# Reading a nanobody interface, swap by swap

The target is a DUF2283 domain-containing protein.

Target sequence: MGKVKVWYDKESDFLEVTFREGKSYMRDLGDDIFERVDEQGKAMGFAIFNFSKRDQRTVEVSLELLQ

Starting nanobody, numbered sequentially along the chain: QVQLVESGGGLVQPGGSLRLSCVASGFTLSTYDTFFMGWFRQAPGKEREGLSRIAISRNGATSYSDSVKGRFTISRDNAKNTVYLQMNSLKPEDTAVYYCARLVTDDDTGEPYVYWGQGTQVTVSS

Predicted structure:
Amino acid sequence: MGKVKVWYDKESDFLEVTFREGKSYMRDLGDDIFERVDEQGKAMGFAIFNFSKRDQRTVEVSLELLQ
Amino acid sequence: QVQLVESGGGLVQPGGSLRLSCVASGFTLSTYDTFFMGWFRQAPGKEREGLSRIAISRNGATSYSDSVKGRFTISRDNAKNTVYLQMNSLKPEDTAVYYCARLVTDDDTGEPYVYWGQGTQVTVSS
């Protein structure tokens, strides 16, 4: 059973969600959202900047699957 | 051990430009470690706001808040272990203390951590 870590830092207004740790690449998804992917392109997590300043209650994050 | 030192603030007229520098020590900008460096500001009586961030990874993605998009540019110079904020078309509303920050999650504990610089004052006034 996998764990998902969710972290929100109020002072910096960053939300981070981590599926796996390790060496990663960041992809800018736009709208203050970044995806973390491994060398095989599998999602490792994502981050949202300025989280509290968003106008909408729902945030959708498109994850990059293998290939 | 991690230390961030901002510089380049000062007094400037509306429409002017400044470049802020954030010199990092205790870690390097040229590694494969994945974290963000960011610029924030805080005006008197207001909450701190995030302006720009750069992912420190092989691809170096950047993004900007709407309030500064098109006027401010974040960049880095790995050889000098420095992150910059180029601020153009400055307005009186940009008057604030500007902070550099490093945002990282500890792989062993999962604990998030933000390292803050001391801040540098930017004043935009006639």

Every structure and binding outcome here is a computed prediction, with no laboratory measurement behind it.

## 1. V114T

Which way does V114T shift affinity for the target? Neither way: predicted affinity is about unchanged, and the starting design remains the baseline, the best so far. In the binder's CDR3 loop, threonine keeps valine's branched shape but trades a methyl for a hydroxyl. Neither version docks reliably, so there are no contacts to compare.

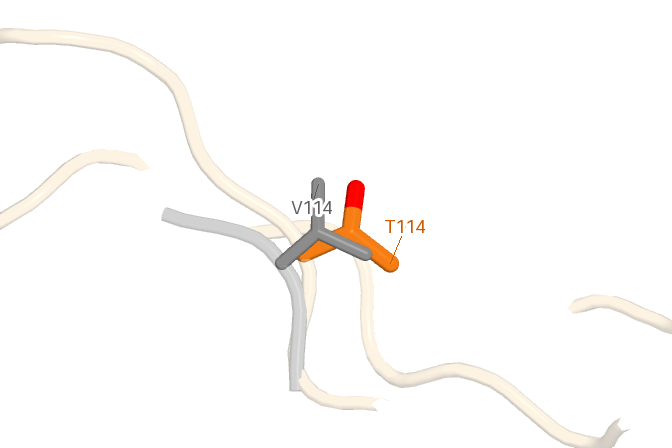
V114T with the old binder laid onto the new pose, old side chain gray and new orange; target residues, blue in close-ups, are too distant to appear here. Throughout, dashed lines are the polar contacts of just the one model drawn; the description keeps to bonds found in a majority of the models.

## 2. R53K, S57W and R58M

What is the net effect of combining R53K, S57W and R58M? A net loss in predicted binding. The binder's CDR2 gives up a positive charge and takes on two hydrophobic side chains. With no dependable pose before or after, the cause stays open.

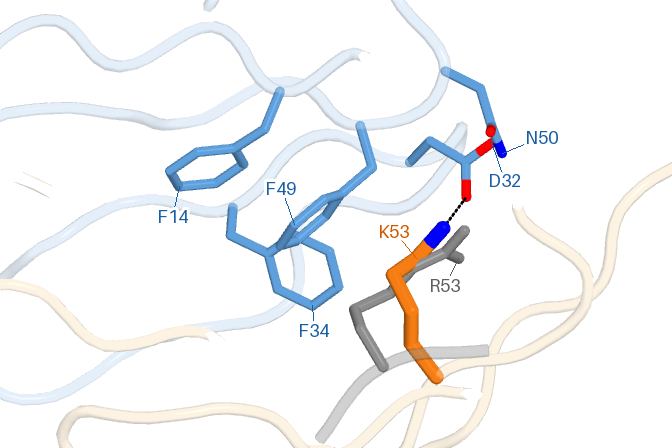
R53K with target Phe14, Asp32, Phe34, Phe49 and Asn50.

## 3. R53K

Does R53K alone strengthen or weaken binding? Neither; predicted binding stays about the same. Lysine keeps the positive charge, and the binder's placement is still uncertain. The previous loss therefore probably involves the other two swaps, alone or in combination with this one.

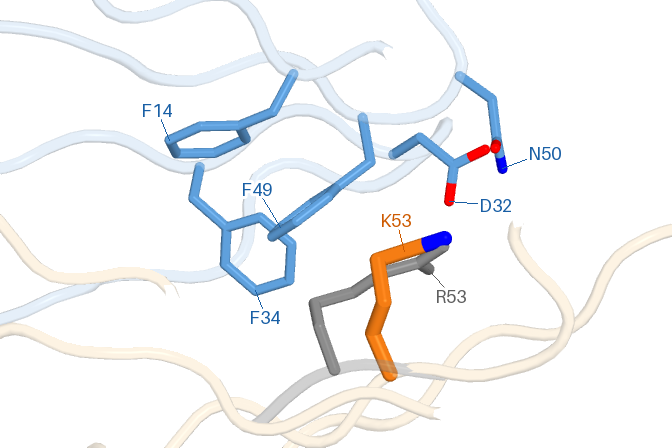
The single swap R53K beside target Phe14, Asp32, Phe34, Phe49 and Asn50.

## 4. R58Y

Is R58Y an improvement on the baseline? No, it is predicted to be on par. An aromatic ring replaces a flexible, charged side chain in CDR2, but the complex remains too uncertain to show what either one touches.

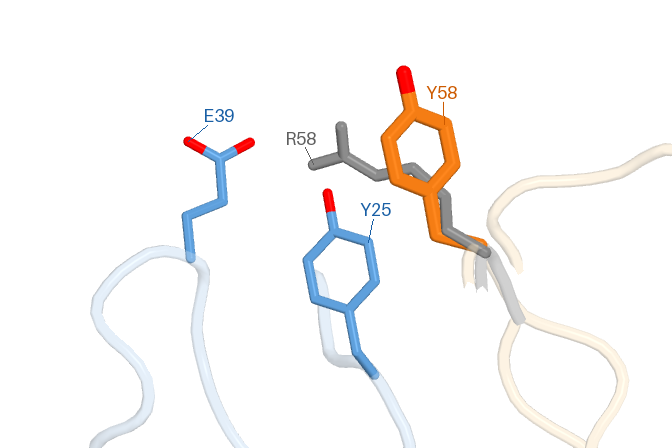
R58Y with target Tyr25 and Glu39.

## 5. Y32Q, F36R and D107H

With Y32Q, F36R and D107H, would the binder hold on more firmly? No, it is expected to hold less firmly. CDR1 exchanges two aromatic rings for polar or charged groups, and CDR3 loses an acid. Losing hydrophobic surface may matter, though no trustworthy pose is available to test that idea.

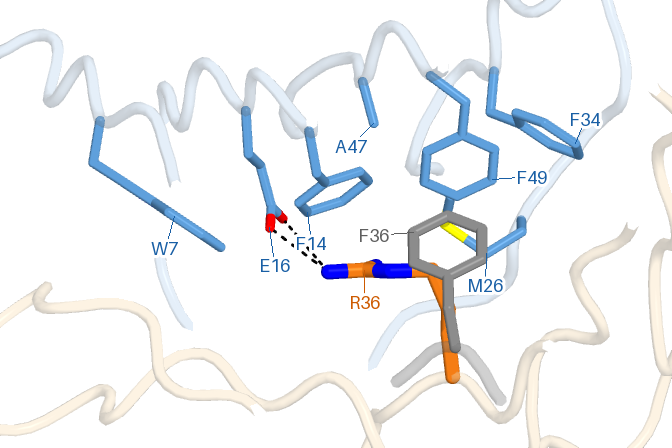
F36R among target Trp7, Phe14, Glu16, Met26, Phe34, Ala47 and Phe49.

## 6. L103F

In which direction does L103F move affinity? In neither, by prediction, so the starting design stays as the baseline. Where binder Leu103 could not be placed reliably, the new CDR3 phenylalanine rests against target Ser12, Phe14 and Phe49. A ring among rings is sensible chemistry, yet plausible contacts do not guarantee a better candidate.

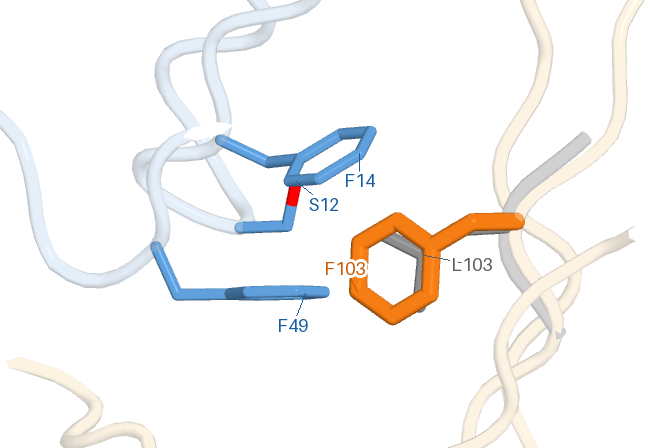
L103F with target Ser12, Phe14 and Phe49.

## 7. N59G, V104G and Y113A

What do N59G, V104G and Y113A do to binding overall? They bring a large predicted gain, and this candidate becomes the baseline. Unlike the starting design, it settles into a defined pose.

The new residues contribute little contact themselves. Binder Gly59 in CDR2 has no steady partner. In CDR3, Gly104 only grazes target Trp7, Phe14 and Glu16, while Ala113 brushes target Trp7. All three swaps shrink a side chain, so they may remove obstructions or let the loops bend, allowing neighbouring residues to reach the target. Because they arrive together, none can take the credit alone.

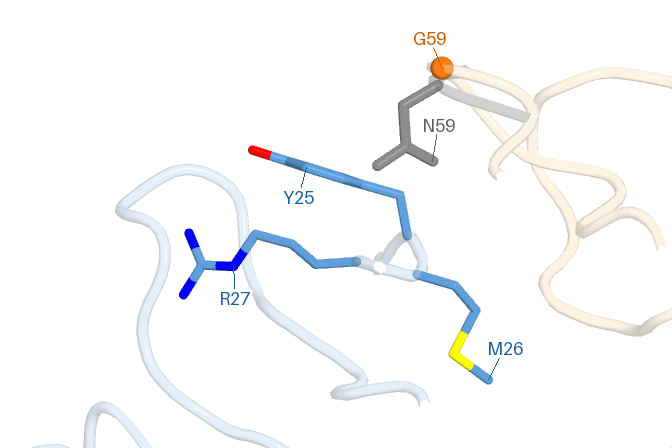
N59G with target Tyr25, Met26 and Arg27.

## 8. F36Q

Is F36Q predicted to strengthen or weaken binding? To weaken it greatly. Binder Phe36, in CDR1, lies against a hydrophobic patch on the target's strands, formed by Phe14, Met26, Phe34, Ala47 and Phe49. Glutamine keeps only the contact with target Phe14.

The interface also shifts elsewhere. Binder Arg53 loses its salt bridge to target Asp32, and the backbone of binder Gly50 loses its hydrogen bond to target Asn50. New contacts, including a hydrogen bond from binder Ser57 to the target's Met26 backbone, do not compensate. A polar amide appears to be a poor substitute for a ring on this greasy surface.

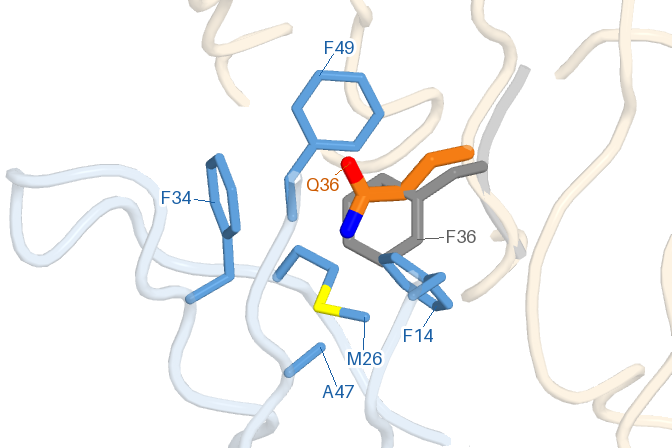
F36Q facing target Phe14, Met26, Phe34, Ala47 and Phe49.

## 9. S57M

Does S57M improve on the baseline? No, it is a predicted step backward. Binder Ser57 in CDR2 sits against target Tyr25, whereas methionine finds no lasting contact. Binder Arg58 now meets that tyrosine, but binder Gly50 loses its bond to target Asn50, and binder Ala61 leaves target Phe34. The longer, nonpolar chain seems to unsettle the fit while offering nothing in return.

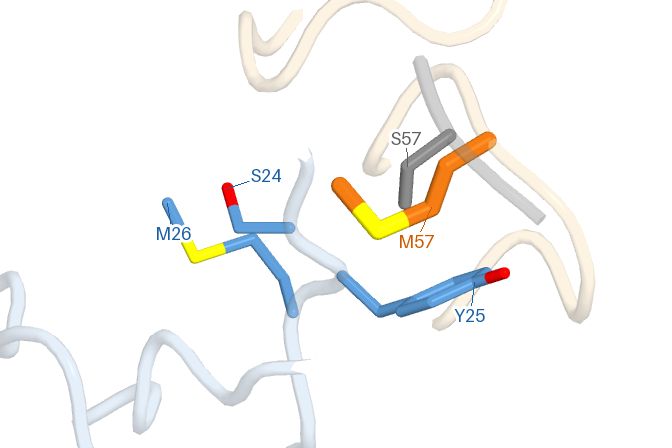
S57M beside target Ser24, Tyr25 and Met26.

## 10. R53N

Would R53N give the binder a firmer grip? No, the modelled grip is weaker. Binder Arg53 does two jobs from CDR2: it forms a salt bridge with target Asp32 and lies against target Phe34 and Phe49. Asparagine retains only Phe49, presumably because it lacks both the charge and the reach. A new contact between binder Arg58 and target Tyr25 does not make up the difference.

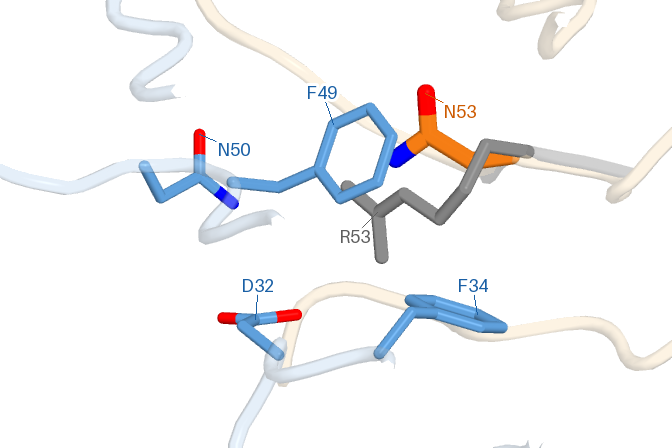
R53N with target Asp32, Phe34, Phe49 and Asn50.

## 11. Y32E, R53F and A61W

Where does affinity go with Y32E, R53F and A61W? Downward, according to the prediction. Much here looks attractive. Binder Glu32 replaces the tyrosine's simple contact with target Lys23 by a salt bridge and a backbone hydrogen bond. Binder Trp61 keeps alanine's contact with target Phe34, reaches target Arg27 and Asp28, and bonds to the target's Met26 backbone. Binder Thr34 gains contacts too.

Against that, binder Phe53 loses arginine's hold on target Asp32 and Phe34, and binder Leu103 leaves target Phe49. Those losses may outweigh the additions, as R53N would suggest, but the three swaps cannot be separated here.

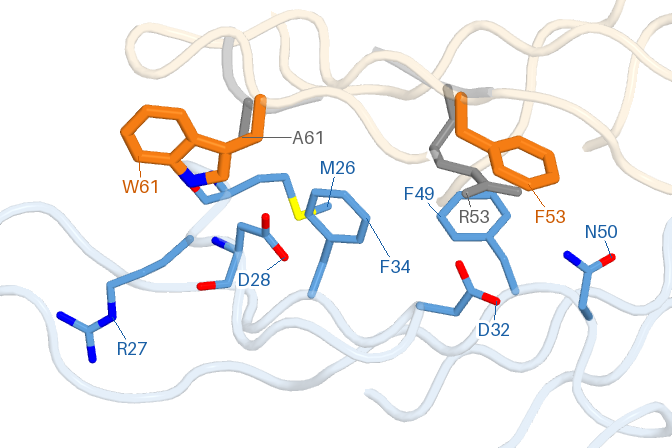
A61W and R53F with target Met26, Arg27, Asp28, Asp32, Phe34, Phe49 and Asn50.

## 12. S57D

What is the net effect of S57D? A gain in predicted binding, so it joins N59G, V104G and Y113A in the baseline. Binder Asp57 keeps serine's contact with target Tyr25 and adds a hydrogen bond to the backbone of target Met26. Binder Thr34 now bonds to the target's Ser24 backbone and touches its Met26, while binder Arg58 leans on target Tyr25.

A short carboxylate is well suited to accepting a hydrogen bond from a backbone amide, which methionine does poorly. That bond may help seat CDR1 and CDR2 along this stretch of the target.

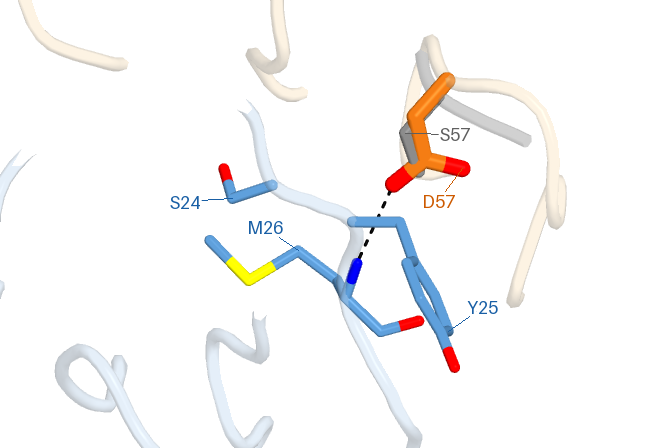
S57D beside target Ser24, Tyr25 and Met26.

## 13. F36E, R53K and D57S

Do F36E, R53K and D57S strengthen or weaken binding? They are predicted to weaken it sharply, and the binder no longer docks reliably. The swaps replace the ring on the hydrophobic patch, the arginine paired with target Asp32 and the aspartate bonded to target Met26. Putting a charge against that patch is probably costly, but its share of the loss is unknown. Lysine's earlier neutral result, in a design with no settled pose, does not clear it here.

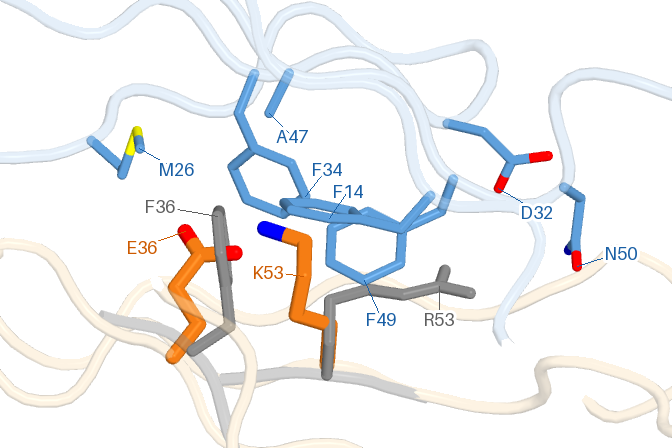
R53K and F36E laid onto the earlier design's pose, with target Phe14, Met26, Asp32, Phe34, Ala47, Phe49 and Asn50.

## 14. F36L, R53L and T62N

Is the candidate with F36L, R53L and T62N an improvement? No, it is a long step backward in predicted binding. Binder Leu36 reaches target Phe14 and Met26 but misses the rest of the patch. Binder Leu53 touches target Phe14, Phe34 and Phe49 but cannot form the salt bridge. Binder Asn62, like the threonine before it, only skims target Asp28 and Phe34.

Binder Thr34, Leu103 and Val114 also lose contacts. The combination suggests that hydrophobic character is not enough, and that size, shape and charge matter as well.

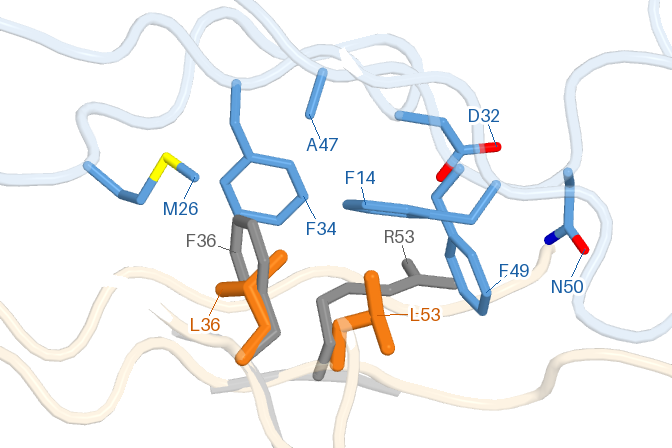
F36L and R53L with target Phe14, Met26, Asp32, Phe34, Ala47, Phe49 and Asn50.

## 15. F36Y, G104F and A113W

Would a binder carrying F36Y, G104F and A113W hold the target more tightly? No, far less tightly in the computed comparison. Binder Tyr36 keeps most of phenylalanine's contacts, losing only target Ala47. In CDR3, Gly104 and Ala113 lightly touch target Trp7, but their bulky replacements make no steady contact at all.

The added hydroxyl may sit badly on the hydrophobic patch, or the large rings may distort CDR3. The latter would agree with the earlier gain when these positions shrank, though neither explanation is isolated.

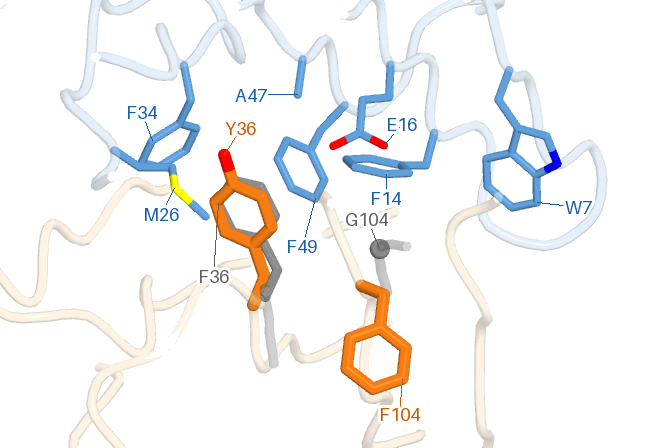
F36Y and G104F with target Trp7, Phe14, Glu16, Met26, Phe34, Ala47 and Phe49.

## 16. T62Q

Does T62Q push affinity up or down? Neither; it is expected to stay about level, and the baseline stands. At this CDR2 position, threonine and glutamine both just brush target Asp28 and Phe34. So marginal a contact probably leaves little to gain or lose from exchanging polar side chains.

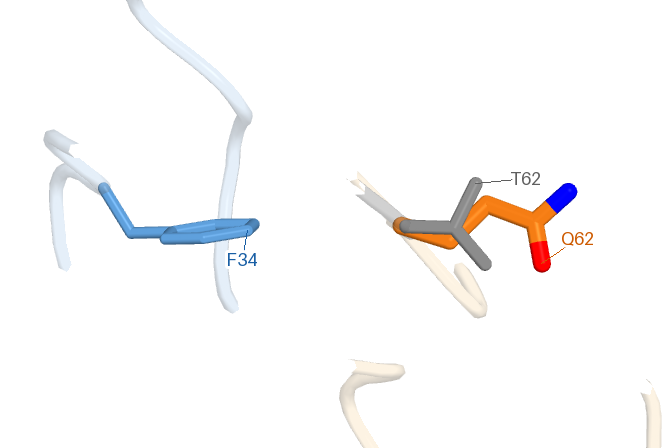
T62Q near target Phe34.

## 17. P112W

On balance, what does P112W do to binding? It has no clear predicted effect, so proline stays. Binder Pro112 in CDR3 rests on target Trp7, and tryptophan keeps that contact while adding a hydrogen bond to target Glu16. The contacts do not explain why this brings no gain, although an exposed hydrogen bond often just replaces one made with water.

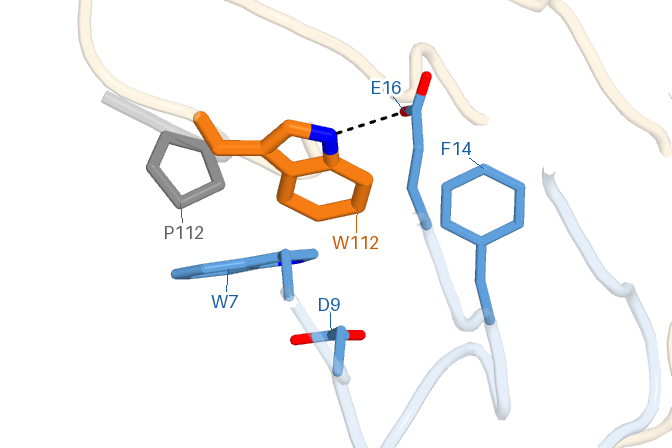
P112W with target Trp7, Asp9, Phe14 and Glu16.

## 18. R53H

Should R53H strengthen or weaken binding? It is predicted to weaken it. Like asparagine, histidine keeps target Phe49 but loses target Phe34 and the salt bridge to target Asp32. Binder Val114 also slips off target Ser12. Shorter and mostly uncharged at neutral pH, histidine seems unable to do both of arginine's jobs.

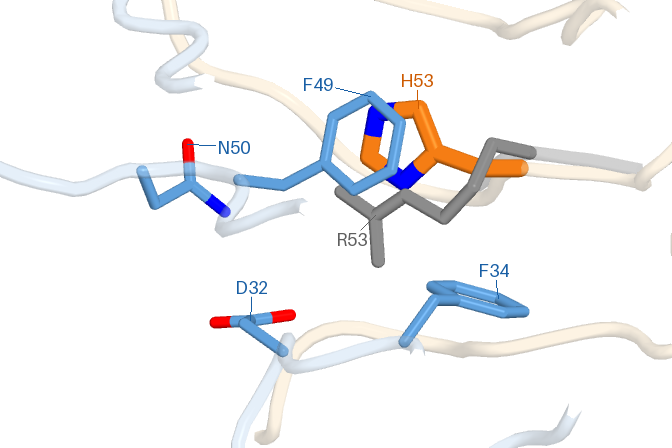
R53H with target Asp32, Phe34, Phe49 and Asn50.

## What this target wants from a binder

The best of the series is candidate 12, which carries S57D, N59G, V104G and Y113A. Its predicted binding is far better than that of the starting design, and its interface is modelled with confidence.

Final sequence: QVQLVESGGGLVQPGGSLRLSCVASGFTLSTYDTFFMGWFRQAPGKEREGLSRIAIDRGGATSYSDSVKGRFTISRDNAKNTVYLQMNSLKPEDTAVYYCARLGTDDDTGEPAVYWGQGTQVTVSS

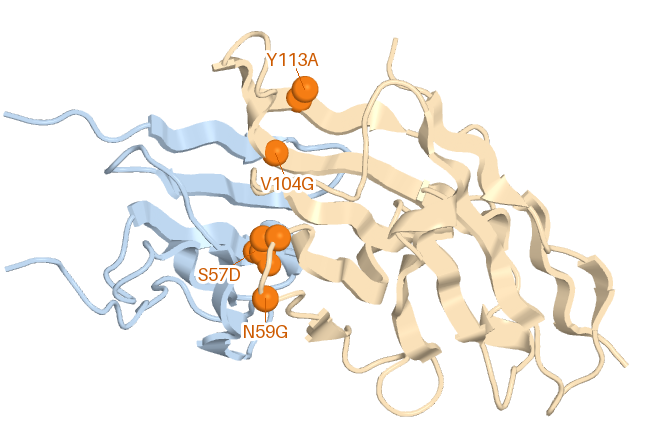
The whole final complex, with the target pale blue, the binder pale orange and the side chains that differ from the start as orange spheres.

The predictions favor phenylalanine at binder position 36, covering target Phe14, Met26, Phe34, Ala47 and Phe49, with binder Leu103 sharing that patch. At position 53 they favor arginine, which combines contact with the target's rings and a salt bridge to its Asp32. At position 57 they favor a short hydrogen-bond acceptor, aspartate, facing the target's Met26 backbone. Small residues at binder positions 59, 104 and 113 are favored as a group.

Other modelled contacts surround this core. Binder Thr34 bonds to target Ser24, binder Arg58 pairs with target Glu39, and binder Pro112 and Val114 rest on target Trp7. From the binder's framework, Arg48 and Trp116 engage target Glu11.

The predictions argue most directly against glutamine at binder position 36, asparagine or histidine at 53, and methionine at 57. Other replacements at 36, hydrophobic residues at 53 and large rings at 104 and 113 also fare poorly, though only tested in combinations. Extra contacts at the rim appear to be worth less than keeping the hydrophobic patch covered and the neighbouring salt bridge intact.